Researcher: The target is an RNA polymerase sigma factor 70 region 4 type 2 domain-containing protein from Streptomycetaceae.

Its sequence is: MPATTPPPARTSPHRPQRTGAAFLDPDFGLRALHDLNHDRYLRYAALLLPAAEAYQAIKAAYDELAERWPRVLAARSPAACAWQTVRRRVCALAGPHPLGSVSHLSETQQDVLVLHLVLDLPKAEVAALTGTDPATVHAHLRSLGSAAGHLA

The starting minibinder is: NEEKRRMLADWEFIRREFRAERARVRKRMRDAGDPSDEDVAANSRLTFRIALYTVFIARLRRELA

This is the structural model for those sequences.
């Protein structure tokens, strides 16, 4: 009877295996998002709301993101998904947007203008924060500069 | 703090793996000339994950300092 030899067991010490789990956990994921973006989210909210309401809107945005965290991570742009959640919560409390008088601007154009020109965020930070392509951010600022430039 | 050092090594490994995958995605996008929607989305998702792990790593390094 031929002997059947089982395959050799793995006997080497193993290195720690990759576990993609930390960013999937909304408790850890949202803490990281907070450290990454909270200052900029709060600065945006504070343009539109008194301090207590700005904190309230941002907290509500984090609660919504936590509830939907797998959907945020699966979005075409998770940064855009997070940004639009924050924007929506802030605007729901604020009433008239500061750029409401420039009503022909898209939401993305309004956001780029406020973040870059009012909050002085560099273009690359605006792109990262809003999940907008950097070339699109540049194009929007060039377009706005042309409109303003006809008065100079 | 052996557990925290092991976690740090794991998270640095995971971030390195995401960076490598993003580099492969970005190469496909450059080579294609007109990047696919799938690759654009993959690049955006990987960039977000890399940013989160960078924050995790920074937090853990402060705790171990």
């Amino acid at each position: 009877m031929p002997a059947t030899t089982p395959p050799p067991a793995r006997t080497s010490p193993h290195r720690p295996q990759r576990t993609g789990a930390a960013f999937l956990d909304p408790d850890f994921g949202l803490r990281a998002l907070h450290d990454l973006n909270h200052d900029r989210y709060l600065r945006y909210a504070a343009l539109l709301l008194p301090a207590a309401e700005a904190y309230q809107a941002i907290k509500a945005a984090y609660d919504e993101l936590a509830e939907r965290w797998p959907r945020v991570l699966a979005a075409r742009s998770p940064a855009a998904c997070a940004w639009q959640t924050v924007r929506r919560r802030v605007c729901a409390l604020a009433g008239p947007h500061p750029l409401g008088s420039v009503s022909h601007l898209s939401e993305t154009q309004q956001d780029v203008l406020v973040l870059h020109l009012v909050l002085d965020l560099p273009k690359a930070e605006v792109a990262a924060l809003t999940g907008t392509d950097p070339a699109t951010v540049h194009a929007h600022l060039r377009s706005l500069g042309s409109a303003a430039g006809h008065l100079a | 703090n052996e557990e925290k050092r092991r976690m740090l090594a794991d998270w640095e490994f995971i971030r390195r793996e995401f960076r490598a995958e993003r580099a492969r995605v970005r190469k496909r996008m450059r080579d294609a000339g007109d990047p696919s929607d799938e690759d654009v989305a993959a690049n955006s998702r990987l960039t977000f994950r890399i940013a989160l792990y960078t924050v995790f790593i920074a937090r853990l390094r402060r705790e171990l300092a």

Modeller: Every verdict on binding, like every structure, comes from a prediction and not a measurement.

Researcher: The first change is I14K, in the binder's first helix, where the isoleucine rests against target G20. What is the predicted consequence for binding?

Modeller: Improvement, and a large one. The lysine still touches G20, while the binder shifts and its F56 loses contact with target F23. A polar side chain may suit this spot beside a target loop better than a hydrophobic one. This becomes the running best.

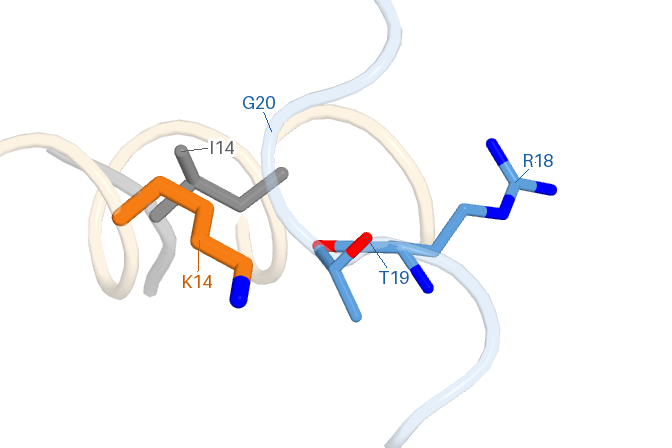
I14K with target R18, T19 and G20, showing the old side chain in gray, the new one in orange and the target's residues in blue. Dashes in these pictures mark polar contacts in a single prediction; the description keeps to bonds found in a majority of the models.

Researcher: Binder D10, in the same helix, has no steady contact with the target. Is D10Q a predicted improvement over the running best?

Modeller: No, it's a big step backward. The variant cannot be placed on the target with confidence. The negative charge may matter, though no direct contact explains why. D10 stays.

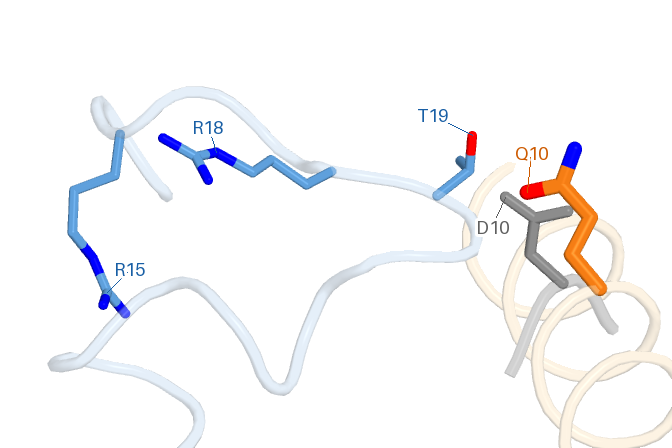
D10Q with target R15, R18 and T19.

Researcher: R49Y replaces an arginine in the binder's second helix that lies against target F23. How would you describe its impact on binding?

Modeller: Positive, by the prediction. The tyrosine touches target L73 and hydrogen bonds to its backbone, which probably helps seat the helix. As the pose adjusts, binder R45, A51 and L52 gain contacts with target A74, L36 and F23, respectively. R49Y is carried forward.

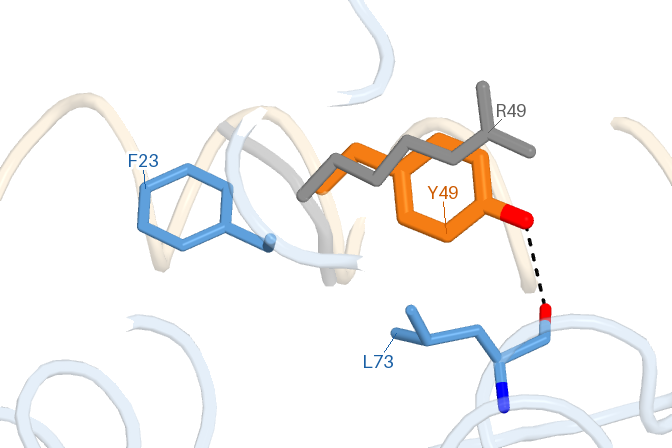
R49Y with target F23 and L73.

Researcher: A51P/E63K also falls in the second helix. Binder A51 touches target L36, and binder E63 has no regular partner on the target. What is the predicted consequence?

Modeller: Decline. The proline still meets L36, but the binder moves and its R45 stops packing against target A74. Proline tends to distort helices, making it the likelier cause, though the two changes aren't separated. Neither is kept.

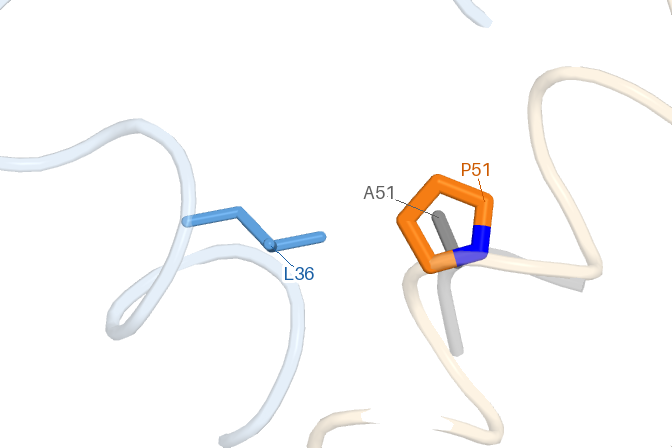
A51P beside target L36, with the old binder superimposed on the new pose.

Researcher: Binder V55 sits against A32, D35 and L36 on a target helix. Is V55M expected to bind better than the running best?

Modeller: No, far worse, and no reliable pose emerges. The longer methionine may not fit where the compact valine lies close to that helix. V55 stays.

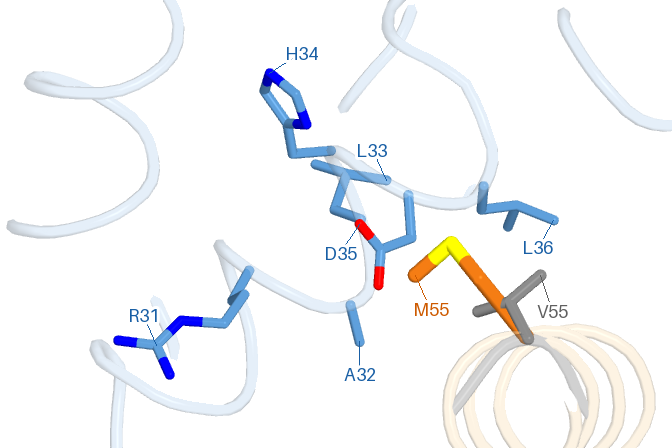
V55M overlaid on the earlier design's pose, with target R31 through L36.

Researcher: In the second helix, binder A41 touches target R76, and binder F48 nestles among target L33, W69, L73, P78 and A79. What impact does A41L/F48L have?

Modeller: A strongly negative one is predicted, with no dependable placement of the binder. Leucine could be too small to replace the ring in that hydrophobic pocket, too large at position 41, or both. The pair is dropped.

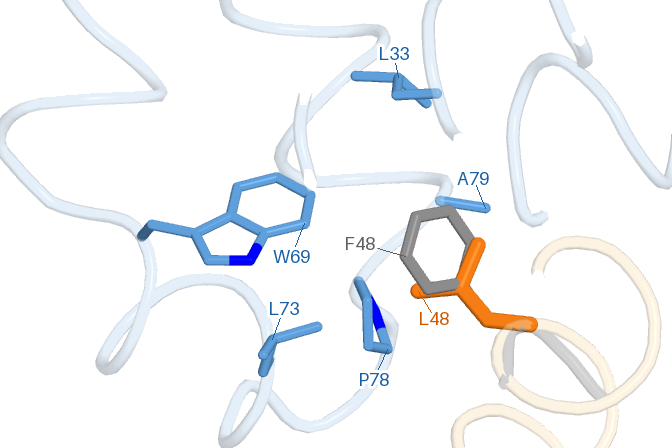
F48L overlaid on the earlier design's pose, with target L33, W69, L73, P78 and A79.

Researcher: A41Y alone puts an aromatic ring in place of the alanine next to target R76. What is the forecast for binding?

Modeller: Decline, and a steep one. The tyrosine still touches R76, so the contacts don't explain it. Bulk may simply be unwelcome beside this target loop. A41 stays.

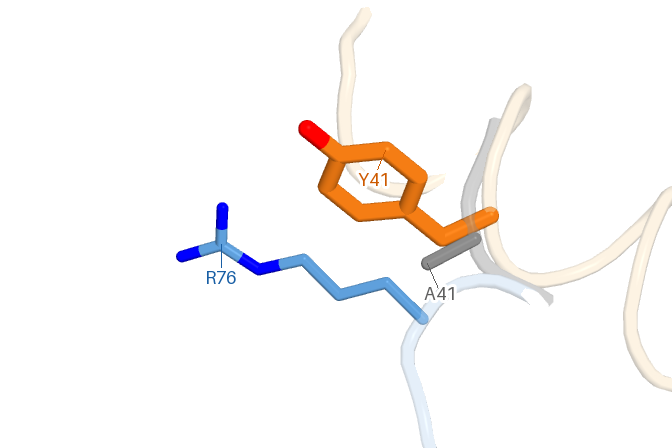
A41Y with target R76.

Researcher: Binder W11, in the first helix, leans on target F28, while binder D34, in a loop, makes no lasting target contact. Does W11A/D34V improve on the running best?

Modeller: Yes, it's a predicted improvement. Neither new residue steadily touches the target, but the pose shifts so that binder M7 reaches target F28 and binder F56 leaves target A32. Removing the large tryptophan may let the helix settle differently, though the gain can't be assigned to either change alone. Both are carried forward.

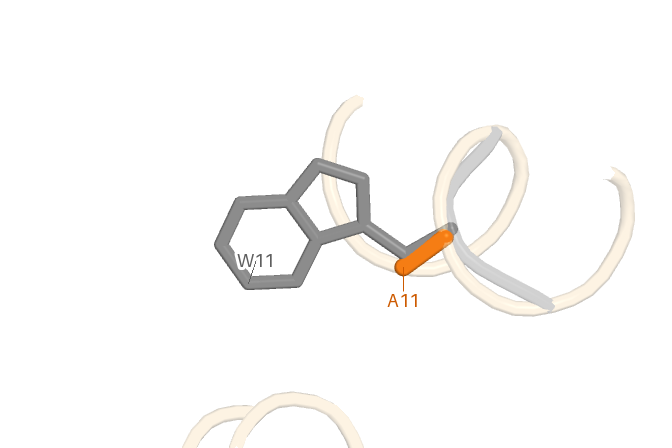
W11A, with the old binder superimposed on the new pose and no target residue near enough to draw.

Researcher: Binder Y49 touches target L73 and hydrogen bonds to its backbone. How would you describe the impact of Y49F?

Modeller: Very negative, as modelled. The ring still meets L73, but without the hydroxyl its hydrogen bond is gone. The binder shifts, and its R45 bonds to that backbone instead, trading packing on target A75 for R76. Binder S44 also loses target S77, and binder F48 loses target W69. The hydroxyl seems to hold this region in register, so Y49 stays.

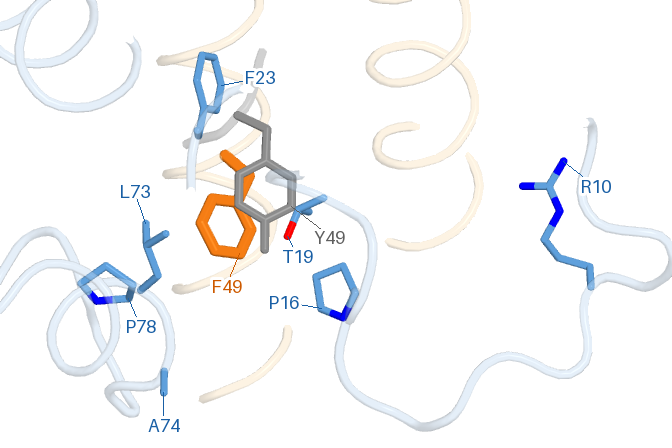
Y49F with target residues including F23, L73, A74 and P78.

Researcher: Now take F48L by itself, in the pocket lined by target L33, W69, L73, P78 and A79. What is the predicted consequence?

Modeller: Decline, by a wide margin. No trustworthy pose is found, even with alanine left at binder position 41. Leucine is hydrophobic too, which suggests that the pocket needs the size and flat shape of the ring. F48 stays.

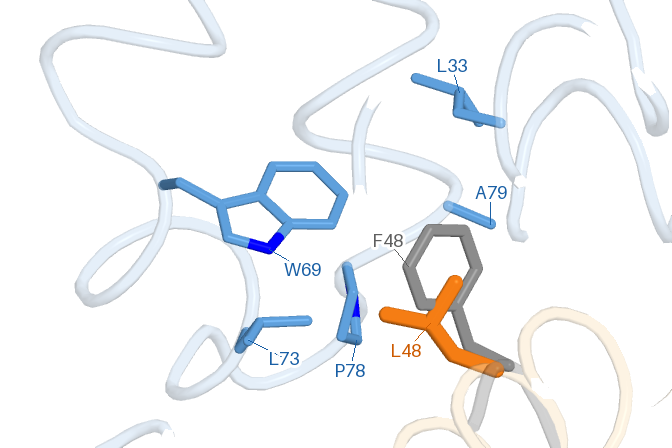
F48L among target L33, W69, L73, P78 and A79, superimposed on the earlier design's pose.

Researcher: Binder F18, in the first helix, has no consistent target contact in the running best. Is F18L an improvement?

Modeller: No, its predicted binding is on par. The leucine has no consistent contact either, which may be why the swap matters little. The pose does move, separating binder M7 from target F28 and binder L52 from target W69. F18 is retained.

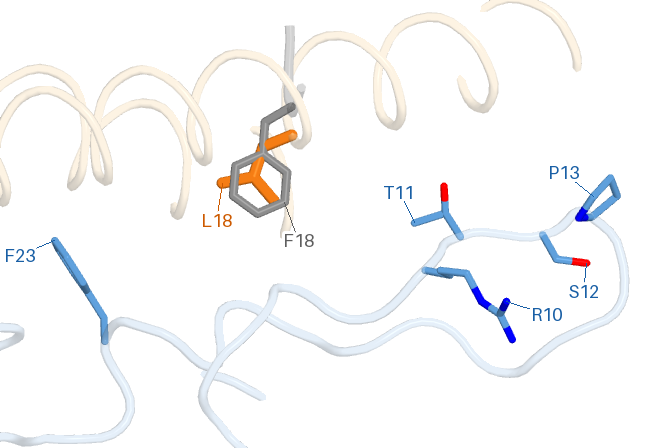
F18L with target R10 through P13 and F23.

Researcher: Binder Y53, in the second helix, rests on target F23. What is the impact of Y53F on binding?

Modeller: Negligible, the prediction suggests. The phenylalanine keeps that contact through a shift in pose, so this hydroxyl appears dispensable. The running best is unchanged.

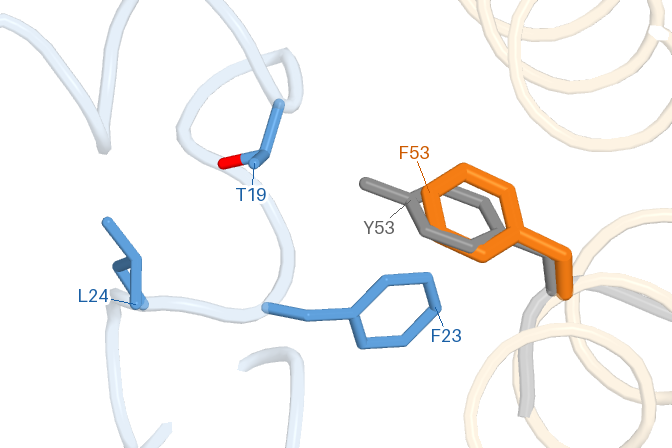
Y53F with target T19, F23 and L24.

Researcher: F13R puts a charge in the first helix, replacing a phenylalanine with no stable target contact. Which word describes the expected effect on binding?

Modeller: None, or close to it. The binder repositions, but the arginine finds no steady partner either, so the position probably contributes little to the interface. The change isn't kept.

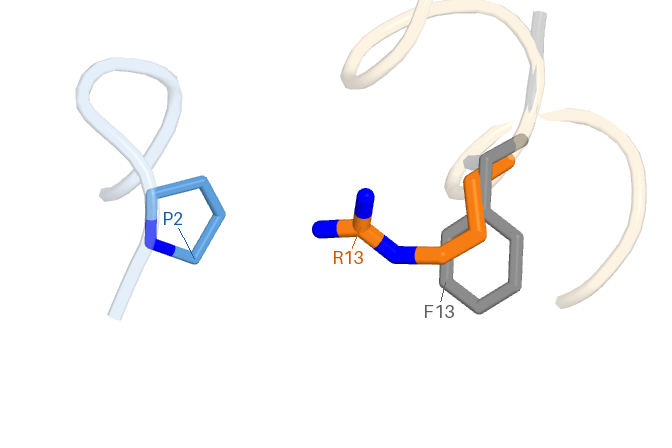
F13R with target P2.

Researcher: Y53A removes the whole ring that lies against target F23. Is that variant better than the running best?

Modeller: Yes, it's predicted to bind better. The alanine still touches F23, and in the shifted pose binder A11, K14 and F18 gain contacts with target F23, A21 and L24, respectively. Binder R45 gives up its packing against target A75. The smaller side chain probably makes room for the first helix to approach the target. This is the new running best.

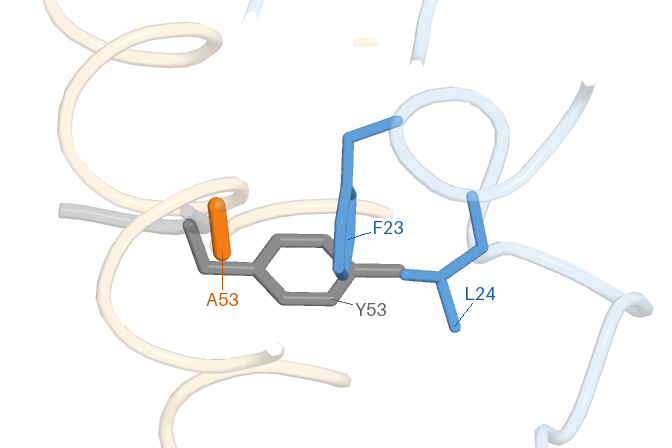
Y53A with target F23 and L24.

Researcher: Binder K14 now lies against target A21 and F23. How would you describe the impact of K14H?

Modeller: Negligible in the computed outcome. Histidine keeps those contacts, adds target G20 and hydrogen bonds to the backbone of target T19, without a net gain. Either polar residue seems to suit the site, and K14 stays.

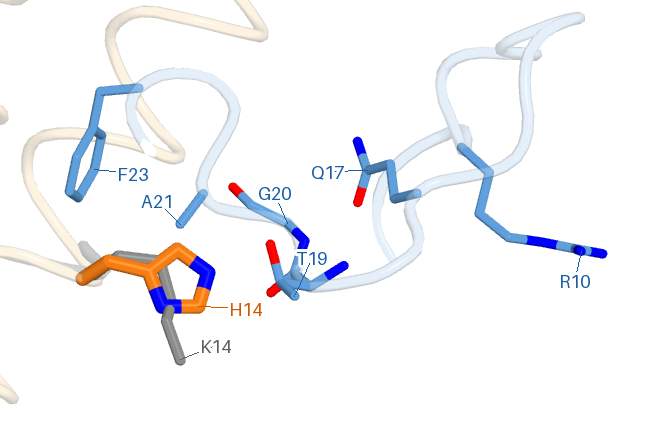
K14H with target residues including T19, G20, A21 and F23.

Researcher: Binder D10 now touches target G20. What does D10E do to predicted binding?

Modeller: Nothing appreciable. Glutamate keeps both the contact and the charge. Since glutamine fares so badly in an earlier background, the charge may count for more than the length. D10 is retained.

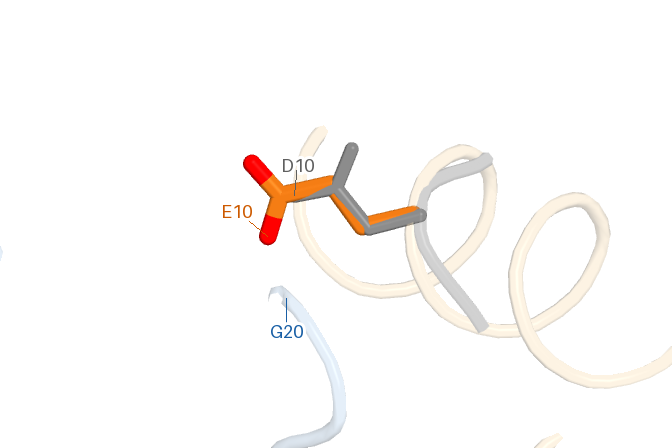
D10E with target G20.

Researcher: Binder E21, in the first helix, has no persistent contact with the target. Is E21A an improvement over the running best?

Modeller: No, it's modelled as about equal. Alanine makes no such contact either, so the glutamate probably adds little to the interface. The change is set aside.

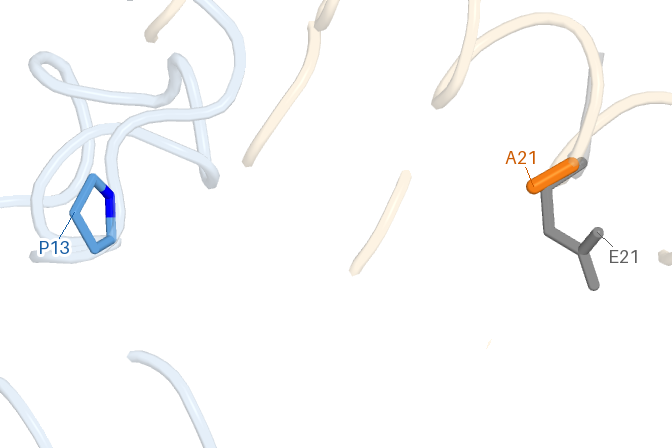
E21A with target P13.

Researcher: F48R swaps the ring among target L33, W69, L73, P78 and A79 for an arginine. What impact is expected on binding?

Modeller: A severely negative one, with no convincing pose. Burying a charge among nonpolar side chains is costly, and arginine is unlikely to fill the space as the ring does. F48 stays.

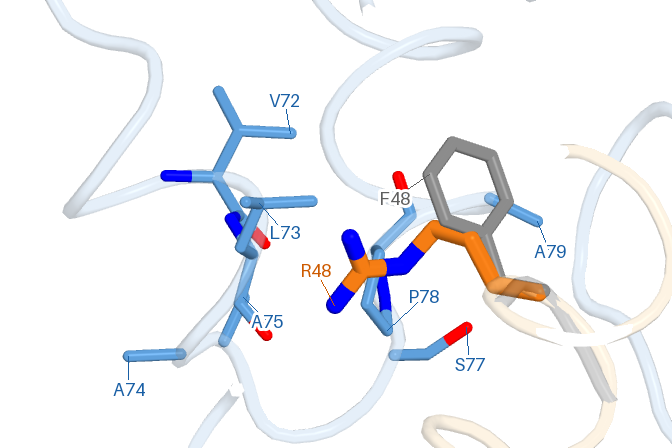
F48R overlaid on the earlier design's pose, with target residues including L73, P78 and A79.

Researcher: F48V/L52N changes that same pocket residue along with binder L52, a helical turn away, which touches target A32, L33 and W69. What is the predicted consequence?

Modeller: Decline, and a large one. The binder has no well-defined position on the target. Valine probably underfills the pocket while asparagine brings a polar group to a hydrophobic surface, though their shares can't be separated. Neither is kept.

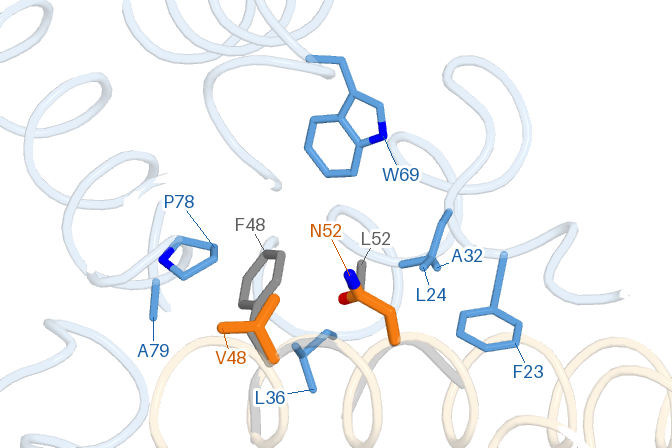
F48V/L52N overlaid on the earlier design's pose, with target residues including A32, L36, W69, P78 and A79.

Researcher: Which design is best overall?

Modeller: The one carrying W11A/I14K/D34V/R49Y/Y53A. It is predicted to bind far better than the start, and its interface is modelled with confidence.

Its sequence is: NEEKRRMLADAEFKRREFRAERARVRKRMRDAGVPSDEDVAANSRLTFYIALATVFIARLRRELA

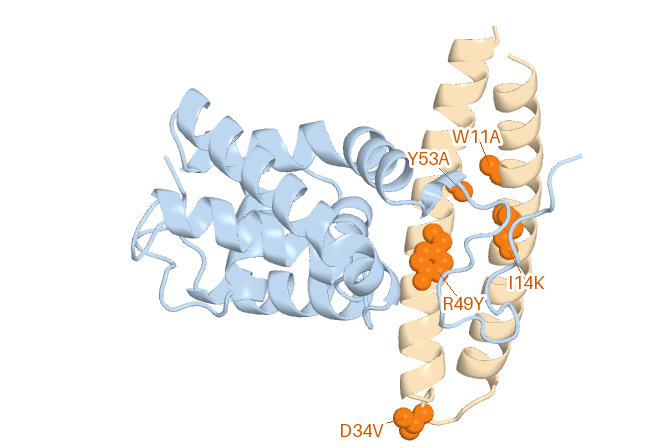
The whole final complex, with the target in pale blue, the binder in pale orange and side chains that differ from the start as orange spheres.

Researcher: What does this target want from a binder?

Modeller: The predictions favor a hydrophobic face on the binder's second helix. At its center is phenylalanine at 48, filling the pocket of target L33, W69, L73, P78 and A79, with leucine at 52 alongside. Tyrosine at 49 supplies a hydrogen bond to the backbone of target L73. Compact side chains are favored nearby: alanine at 41, 51 and 53, and valine at 55.

Binder R45 also bonds to the backbone of target A74 and A75, binder F56 covers target A22, F23 and F28, and binder R59 forms a salt bridge with target D35, though no variant tests these positions. The first helix meets the target between G20 and F28, and there the predictions favor an acidic residue at binder position 10 and lysine or histidine at 14.

They argue against shrinking or charging binder position 48, removing the hydroxyl at 49, neutralizing 10, adding bulk at 41 or 55 and, less certainly, putting proline within the second helix.